# Reading a Nanobody Interface Against Pneumococcal Lytic Amidase

The target is lytic amidase (N-acetylmuramoyl-L-alanine amidase) from *Streptococcus pneumoniae*.

Target sequence: MLADRWKKHTDGNWYYFDQSGEMATGWKKIADKWYYFDVEGAMQTGWVKYKDTWYYLDAKEGAMVSNAFIQSADGTGWYYLKLDGTLADKPEFTVEPDGLITVK

Starting nanobody, numbered straight along the chain rather than by an antibody scheme: QVQLQESGGGLVQAGGSLRLSCAASGSLFDYDYVGWYRQAPGKQRELVAAITIGGSTAYANSVKGRFTISRDNAANTVYLQMNSLKPEDTAVYYCNVYRDGGLGSYYRYWGQGTQVTVSS

The predicted pose of the binder on its target:
């Protein structure tokens, strides 16, 4: 069953093992959701920086958030996570000039 | 380029309600989210509420619990239900759409705005 492939260790962390018994590390797509596991196999939650880009993993379930808003920790604003899961460059509560097209 | 038309603004007494609508000339599914913003005289334009295709929402703290953003995909329309209105809600309200353009760029298109005036 799918639950038997997820294991909660006594350290409080979640781990995932494939059918061959190999422990997941790095980014893994499991049941159509993306997860991130550190080098020791622990599922990550919250903000994660990977190759200089920020992602947000659901605080309860660890699935990568995409095309959604996450409130800032101090409650003063909102971050937008794009369809690919990456953090948008500009926070929503910043008043910005309306840029039609940006060329680097 | 999409064209946006806001409606539903007007004059209302404090404690009253209004429902704003944002209709689009093209499919709102082409955009990552739709937002409502407002600008009071002498103030910067601020986000009021936003909703994604998947229904994720954001609200300014000043309107939480009083305003509700929703979308009707069949009608290609986004609504802002404004309850318990206060004089400080007086502003021009704009809808817009946002689309990631890649490579650090984005597209944002604005409606013309609708005036909301809340009297004491």
């Amino acid at each position: 069953m799918l639950a038997d492939r997820w294991k909660k260790h006594t350290d409080g962390n979640w781990y995932y093992f494939d059918q061959s018994g190999e422990m997941a590390t790095g980014w893994k797509k499991i049941a159509d959701k993306w997860y991130y596991f550190d080098v020791e196999g622990a599922m990550q939650t919250g903000w994660v920086k990977y190759k200089d880009t920020w992602y947000y993993l659901d605080a309860k379930e660890g699935a990568m958030v995409s095309n959604a808003f996450i409130q800032s920790a101090d409650g003063t604003g909102w971050y937008y996570l794009k369809l690919d899961g990456t953090l948008a460059d500009k926070p929503e509560f910043t008043v910005e000039p309306d840029g039609l097209i940006t060329v680097k | 380029q999409v064209q946006l038309q806001e409606s539903g603004g007007g004059l209302v007494q404090a404690g009253g309600s209004l429902r704003l609508s944002c209709a689009a000339s093209g499919s709102l599914f082409d955009y990552d989210y739709v937002g409502w913003y407002r600008q009071a005289p002498g103030k910067q334009r601020e986000l009021v509420a936003a909703i994604t295709i998947g229904g994720s929402t954001a609200y300014a703290n000043s309107v939480k619990g009083r305003f509700t953003i929703s979308r009707d995909n069949a009608a290609n329309t986004v609504y802002l239900q404004m309850n318990s209105l206060k004089p400080e809600d007086t502003a021009v309200y704009y809808c817009n759409v946002y689309r990631d353009g890649g490579l650090g760029s984005y597209y944002r298109y604005w409606g013309q705005g609708t005036q909301v005036t809340v009297s004491s």

Every structure and every verdict here comes from computation; no binding was measured.

## Variant 1: A58L/S105Y/Y106W

The starting design is the current lead. Does A58L/S105Y/Y106W, one mutation in CDR2 and two in CDR3, sacrifice predicted binding strength?

Yes, a large share of the predicted strength is sacrificed. In the lead, the binder's Ala58 sits against the target's Phe69 and Trp78. Leu58 keeps both and reaches Phe93, while Trp106 trades slight touches for packing on Lys90; Tyr105 finds no steady partner. The pose shifts, and two hydrogen bonds disappear: Tyr59's backbone to Trp78, and Asn61's side chain to the backbone of Gly75. Extra bulk at 58 may disturb this edge, though the three mutations cannot be separated. The lead stays.

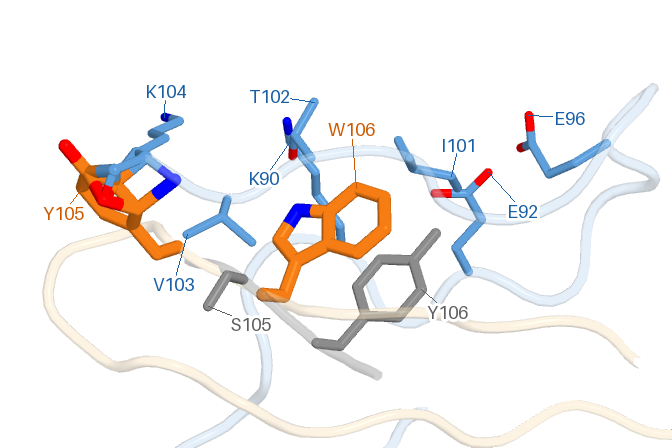
Close-up of Y106W and S105Y, with the old side chains in gray, the new ones in orange and target residues, including Lys90, Glu92 and Ile101, in blue. In every panel, a dashed line is a polar contact in that particular model; the text follows the consensus of the predictions, so the two can differ.

## Variant 2: Y33I/R108N

Choose one label for the predicted effect of Y33I/R108N, which pairs a CDR1 mutation with a CDR3 one: beneficial, detrimental or neutral.

Neutral: the prediction is about level with the current lead. The binder's Tyr33 packs on the target's Phe69 and Tyr80. Ile33 does the same and adds Phe93, plausibly because it is also hydrophobic. Arg108 makes only faint contact with Asp98 and Leu100, whereas Asn108 packs on Glu92, as does the binder's Tyr106 in the shifted pose. A tie does not displace the lead, so neither mutation is carried forward.

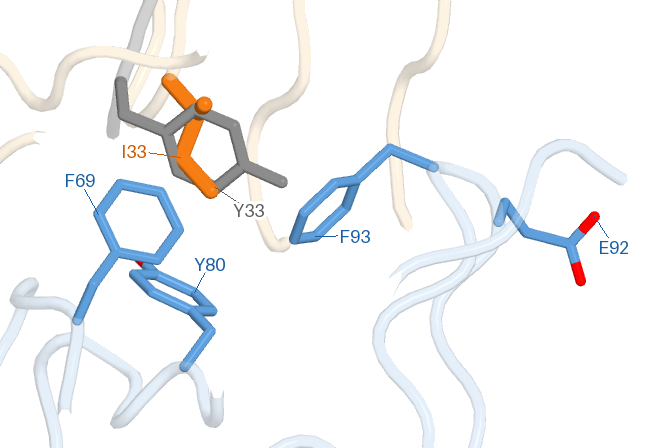
Close-up of Y33I, with the target's Phe69, Tyr80, Glu92 and Phe93.

## Variant 3: A58Y/Y107D

If A58Y/Y107D were made, in CDR2 and CDR3, would predicted binding to the target suffer?

Yes, binding would be expected to suffer, plainly though not drastically. Tyr58 holds on to the target's Phe69 and Trp78 and adds Ala68, so the contact list at this position actually grows. Position 107 has no steady target contact before or after. Yet the pose shifts, and the hydrogen bonds from Tyr59 to Trp78 and from Asn61 to Gly75 are lost, as they were with Leu58. A side chain larger than alanine may fit poorly here, although Y107D could contribute. The lead is unchanged.

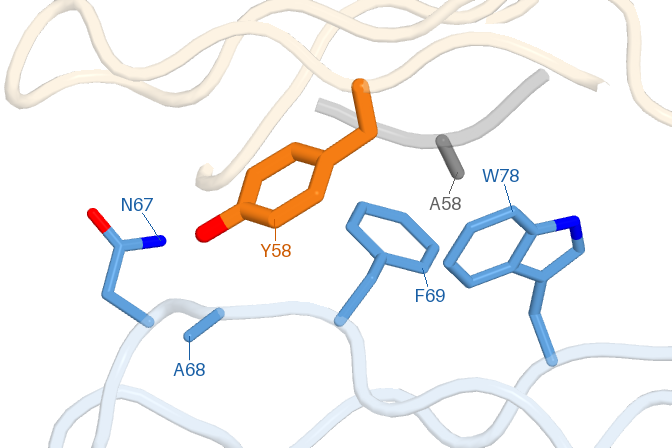
Close-up of A58Y, with the target's Asn67, Ala68, Phe69 and Trp78.

## Variant 4: G104Y/Y106E/R108N

Would you expect G104Y/Y106E/R108N, all in CDR3, to destabilise the binder–target complex?

Yes, the complex is predicted to be less stable than the current lead, by a plain margin. Tyr106 only grazes the target in the lead. Glu106 forms a salt bridge with the target's Lys82, packs on Ala88 and hydrogen-bonds to the backbone of Asp89. It also lies close to Asp89's own negative charge, and that repulsion may offset some of the gain. Tyr104 loses Gly104's slight touch on Asp89, while Asn108 packs on Pro91, joined there by the binder's Tyr37 and Trp110. New contacts alone do not guarantee a better prediction. The lead stays.

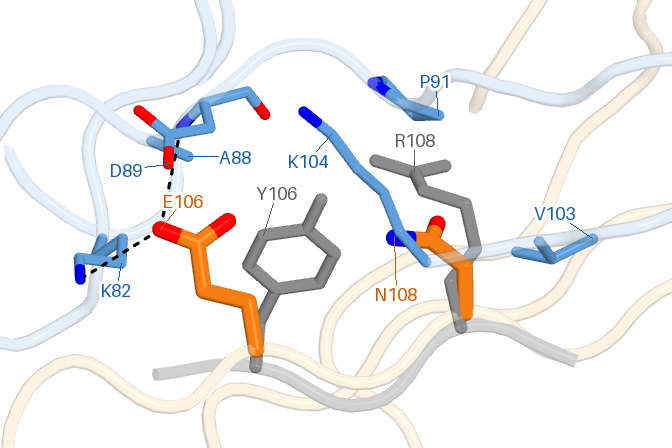
Close-up of Y106E and R108N, with the old binder laid onto the new pose and target residues including Lys82, Ala88, Asp89 and Pro91.

## Variant 5: Y33K/T57Y/Y109S

Does Y33K/T57Y/Y109S, with one mutation in each CDR, improve predicted binding, or is it a liability?

It's a liability, and a large one by prediction. The model settles on no trustworthy pose, so the new side chains' contacts cannot be read. What is at stake is clearer: Tyr33 packs on the target's Phe69 and Tyr80, and Tyr109 packs on Leu100, while Thr57 makes only light contact. Lys33 would put a charge where an aromatic ring faces two others, a likely handicap, but the trial does not isolate it. The lead is unchanged.

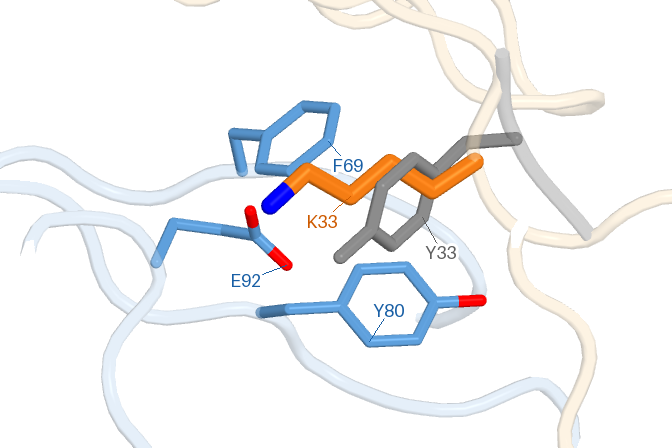
Close-up of Y33K laid onto the earlier design's pose, with the target's Phe69, Tyr80 and Glu92.

## Variant 6: T52Y/S56D/Y98M

Does T52Y/S56D/Y98M, two mutations in CDR2 and one in CDR3, sacrifice predicted binding strength?

Yes, the predicted loss is large, and again no reliable pose emerges. All three positions work in the lead. The side chains of Thr52 and Ser56 hydrogen-bond to the target's backbone at Asn67 and Phe69 respectively. Thr52 also packs on those two residues, Ser56 packs on Ala68, and Tyr98 packs on Tyr80. Tyrosine is much larger than threonine, so crowding at 52 is one possible cause among three. The lead stays.

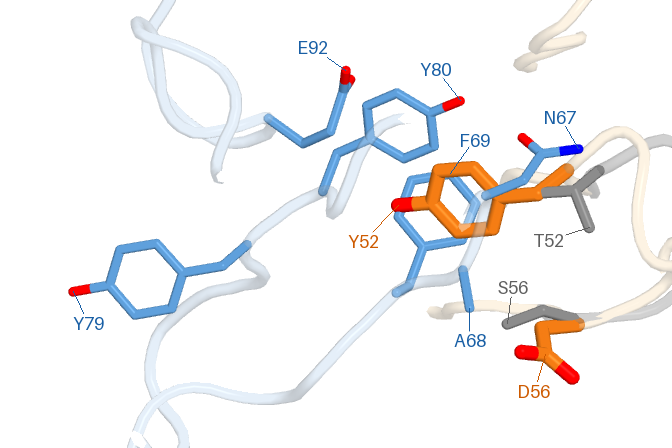
Close-up of T52Y and S56D laid onto the earlier design's pose, with target residues including Asn67, Ala68, Phe69 and Tyr80.

## Variant 7: T52H/Y106T

Choose one label for the predicted effect of T52H/Y106T, in CDR2 and CDR3: beneficial, detrimental or neutral.

Detrimental, by a wide predicted margin. The model cannot place this variant with confidence either. Tyr106 has little to lose in the lead, touching the target's Pro97, Ile101 and Thr102 only lightly. Thr52 has more: its hydrogen bond to the backbone of Asn67 and its packing on Asn67 and Phe69. Histidine is bulkier than threonine, which may be the problem, though Y106T is not excluded. The lead is unchanged.

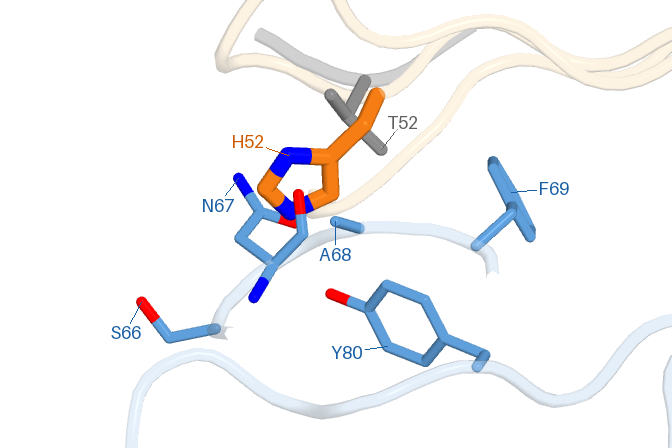
Close-up of T52H laid onto the earlier design's pose, with target residues including Asn67, Ala68, Phe69 and Tyr80.

## Variant 8: G54L/T57Y/Y59K

If G54L/T57Y/Y59K were made, all in CDR2, would predicted binding to the target suffer?

No, binding would be expected to improve, by a plain margin. Gly54 hardly meets the target, whereas Leu54 packs on Asn67 and its backbone hydrogen-bonds there. Leucine probably helps by offering a side chain where glycine has none. Lys59 keeps the backbone hydrogen bond to Trp78, and Tyr57 touches Phe69 and Trp78 as lightly as Thr57 did. Elsewhere, Asp32 gains contact with Tyr80, including a hydrogen bond, and Ile53's backbone bonds to Asn67. The credit belongs to the set. All three mutations are carried forward in the new current lead.

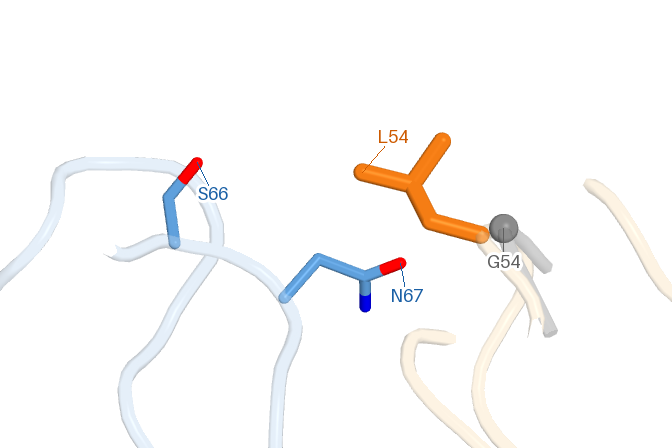
Close-up of G54L, with the target's Ser66 and Asn67.

## Variant 9: Y33W/T52Q/G104K

Would you expect Y33W/T52Q/G104K, one mutation in each CDR, to destabilise the binder–target complex?

Yes, the complex is predicted to be far less stable than the current lead, and its pose is too uncertain to interpret. Tyr33 packs on the target's Phe69 and Tyr80, and Thr52 serves Asn67 and Phe69; Gly104 offers only a faint touch on Asp89. Glutamine is polar like threonine but longer, so size may again matter at 52. Whether Trp33 shares the blame is unknown. The lead stays.

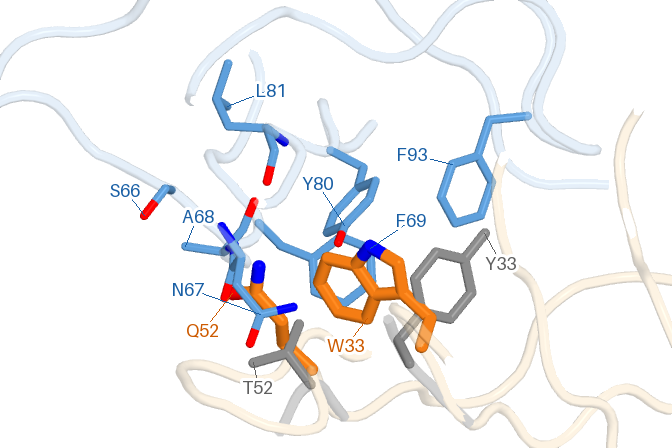
Close-up of Y33W and T52Q laid onto the earlier design's pose, with target residues including Asn67, Phe69, Tyr80 and Phe93.

## Variant 10: T52M/Y57N/D100T

Does T52M/Y57N/D100T, two mutations in CDR2 and one in CDR3, improve predicted binding, or is it a liability?

It's a liability, with a large predicted drop and no dependable pose. Besides Thr52's hydrogen bond, the lead has a salt bridge between the binder's Asp100 and the target's Lys82. Threonine carries no charge, so it cannot replace that bridge, and this may account for part of the loss. Met52 is a second suspect; Tyr57 makes only light contact to begin with. The lead is unchanged.

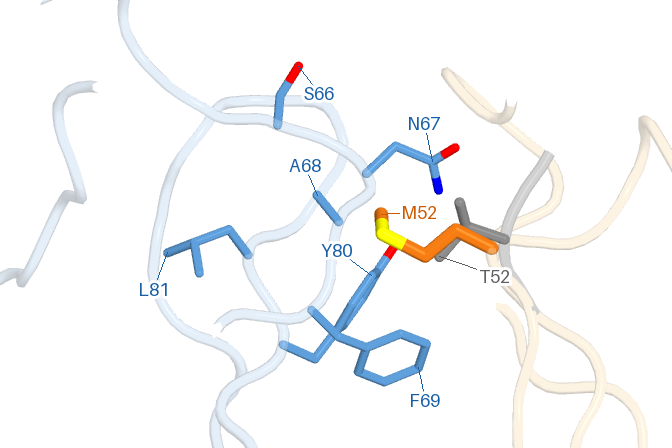
Close-up of T52M laid onto the earlier design's pose, with target residues including Asn67, Ala68, Phe69 and Tyr80.

## Variant 11: D32M/D100Q

Does D32M/D100Q, in CDR1 and CDR3, sacrifice predicted binding strength?

Yes, a large part of it, according to the prediction, and the pose is unresolved. Asp32 packs on and hydrogen-bonds to the target's Tyr80, with a further backbone bond to Asn67. Asp100 pairs with Lys82. Glutamine is close to aspartate in polarity but has no negative charge to offer that lysine, a plausible weakness. D32M removes a charge too, so the two effects remain entangled. The lead stays.

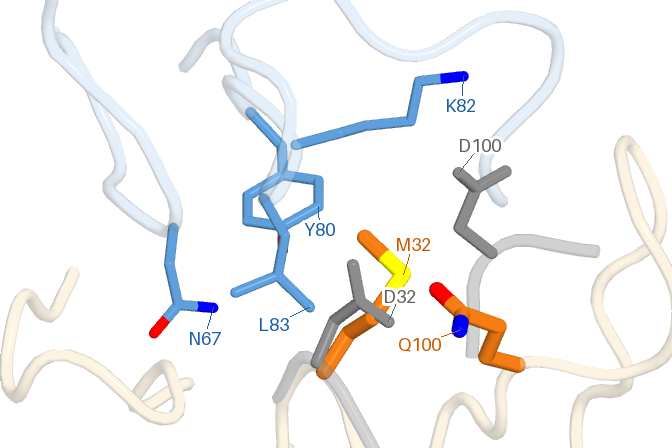
Close-up of D32M and D100Q laid onto the earlier design's pose, with the target's Asn67, Tyr80, Lys82 and Leu83.

## Variant 12: I51L/Y57A

Choose one label for the predicted effect of I51L/Y57A, both in CDR2: beneficial, detrimental or neutral.

Beneficial, by a plain predicted margin. The contacts do not explain why. Leu51 touches the target's Phe69 as slightly as Ile51 did, and Ala57 grazes Phe69 and Trp78 just as Tyr57 did, though the pose shifts somewhat. The tyrosine at 57 evidently isn't essential. Both mutations are carried forward, so the current lead now has Leu51, Leu54, Ala57 and Lys59.

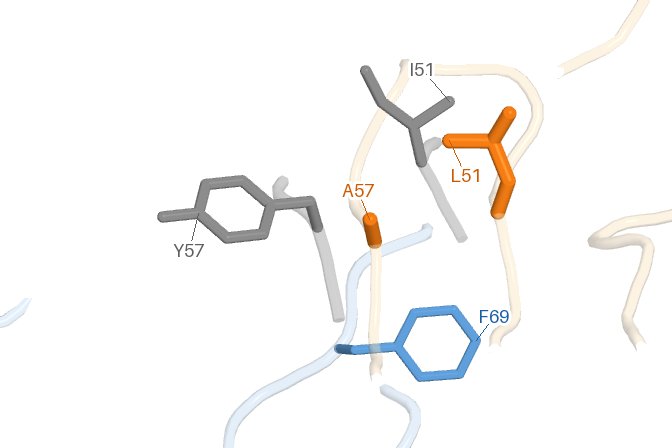
Close-up of Y57A and I51L, with the target's Phe69.

## Variant 13: S56W/Y107W/Y109M

If S56W/Y107W/Y109M were made, in CDR2 and CDR3, would predicted binding to the target suffer?

Yes, it would be expected to suffer badly. Trp56 packs on the target's Ala68 and Phe69, but Ser56's hydrogen bond to the backbone of Phe69 is gone. Around it, Leu54 newly packs on Leu83 and Asn61 bonds to Gln71. Trp107 adds a slight touch on Ile101, and Met109 packs on Gly99. Swapping a small hydroxyl for a bulky ring may cost more than the added packing returns, but the CDR3 mutations could matter as well. The lead stays.

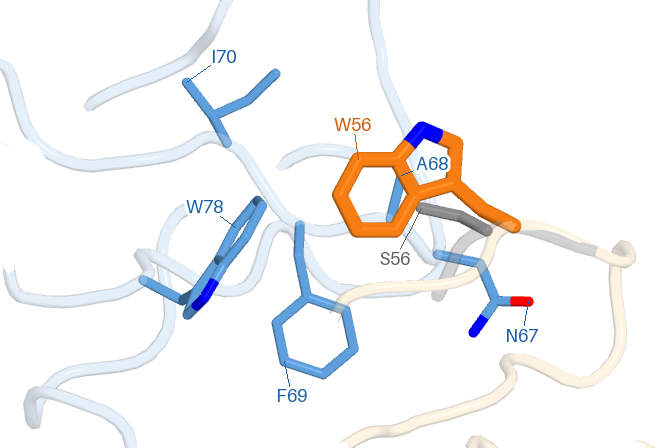
Close-up of S56W, with target residues including Ala68, Phe69 and Trp78.

## Variant 14: D32E/Y98R/Y107F

Would you expect D32E/Y98R/Y107F, one mutation in CDR1 and two in CDR3, to destabilise the binder–target complex?

Yes, the complex is predicted to be much less stable. Most local contacts look healthy: Glu32 keeps the backbone bond to Asn67 and hydrogen-bonds to Tyr80, Arg98 still packs on Tyr80, and Phe107 packs on Leu100. However, Asp100 no longer packs on Lys82. Arg98 may be unwelcome because it adds positive charge to a region that already has that lysine. The lead is unchanged.

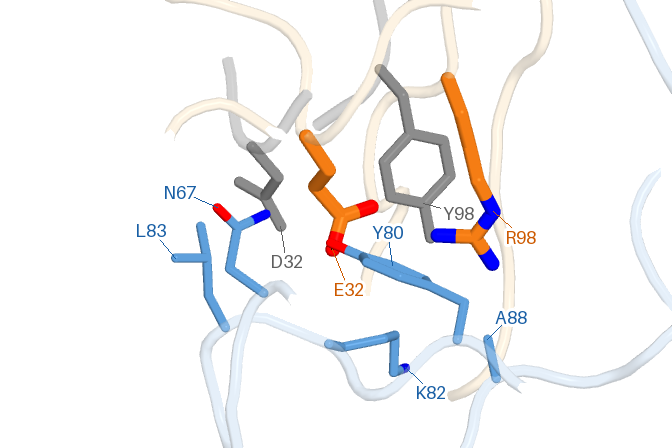
Close-up of D32E and Y98R, with target residues including Asn67, Tyr80 and Lys82.

## Variant 15: S56W/Y98W

Does S56W/Y98W, in CDR2 and CDR3, improve predicted binding, or is it a liability?

It's a liability, and the predicted loss is large. Trp98 packs on Tyr80, Lys82 and Ala88, more of the target than Tyr98 reaches, and Trp56 again covers Ala68 and Phe69. But Ser56's hydrogen bond goes, the pose shifts, and the bonds from Lys59 to Trp78 and Asn61 to Gly75 go too. Two large side chains may simply not fit the lead's arrangement. The lead stays.

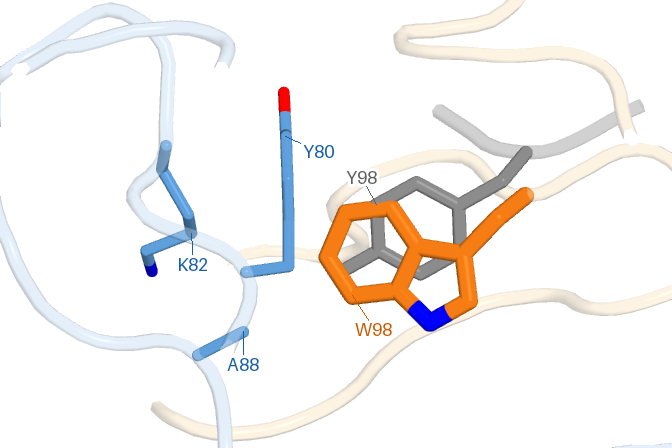
Close-up of Y98W, with the target's Tyr80, Lys82 and Ala88.

## Variant 16: A50S/K59V/Y107F

Does A50S/K59V/Y107F, two mutations in CDR2 and one in CDR3, sacrifice predicted binding strength?

Yes, heavily, by prediction, and no pose can be trusted. Ala50 packs on the target's Phe69, where serine's added polarity may suit the ring less well. Lys59 bonds to Trp78 through its backbone, so its side chain's role is unclear, and Tyr107 has no steady contact in the lead. The contacts cannot settle which mutation matters most. The lead is unchanged.

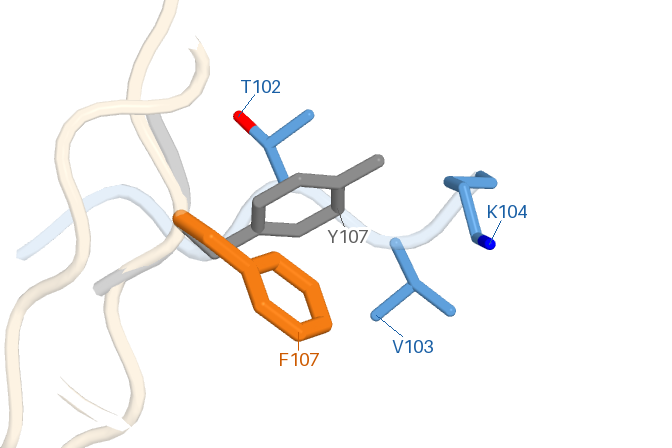
Close-up of Y107F laid onto the earlier design's pose, with the target's Thr102, Val103 and Lys104.

## The best design

The variant with I51L/Y57A remains the best predicted design. Relative to the start, it carries I51L/G54L/T57A/Y59K.

Final sequence: QVQLQESGGGLVQAGGSLRLSCAASGSLFDYDYVGWYRQAPGKQRELVAALTILGSAAKANSVKGRFTISRDNAANTVYLQMNSLKPEDTAVYYCNVYRDGGLGSYYRYWGQGTQVTVSS

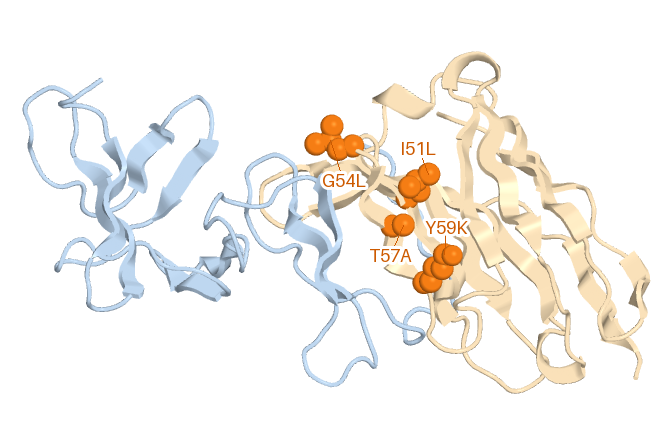
The whole final complex, with the target in pale blue, the binder in pale orange and the side chains that differ from the start as orange spheres.

## What this target wants from a binder

The predictions favor a compact CDR2 lying along the target's Asn67, Ala68 and Phe69. Thr52 and Ser56 combine small size with hydrogen bonds to that backbone; every larger replacement tried at either position accompanies a large predicted loss, always with other mutations present. Positions 50 and 58 favor alanine against Phe69, with Trp78 also beside 58. Leucine at 54 and alanine at 57 belong to improved sets, but neither is proven alone.

Around Tyr80, position 33 favors a hydrophobic side chain: tyrosine serves, and isoleucine holds level alongside R108N. Tyr98 has no successful substitute here. Asp100 should stay acidic to face Lys82, and Asp32 is best left alone, though its changes were never tested singly.

What to avoid, then, is bulk in the tight CDR2 positions, lost charge opposite Lys82, and the assumption that more contacts mean a better predicted binder.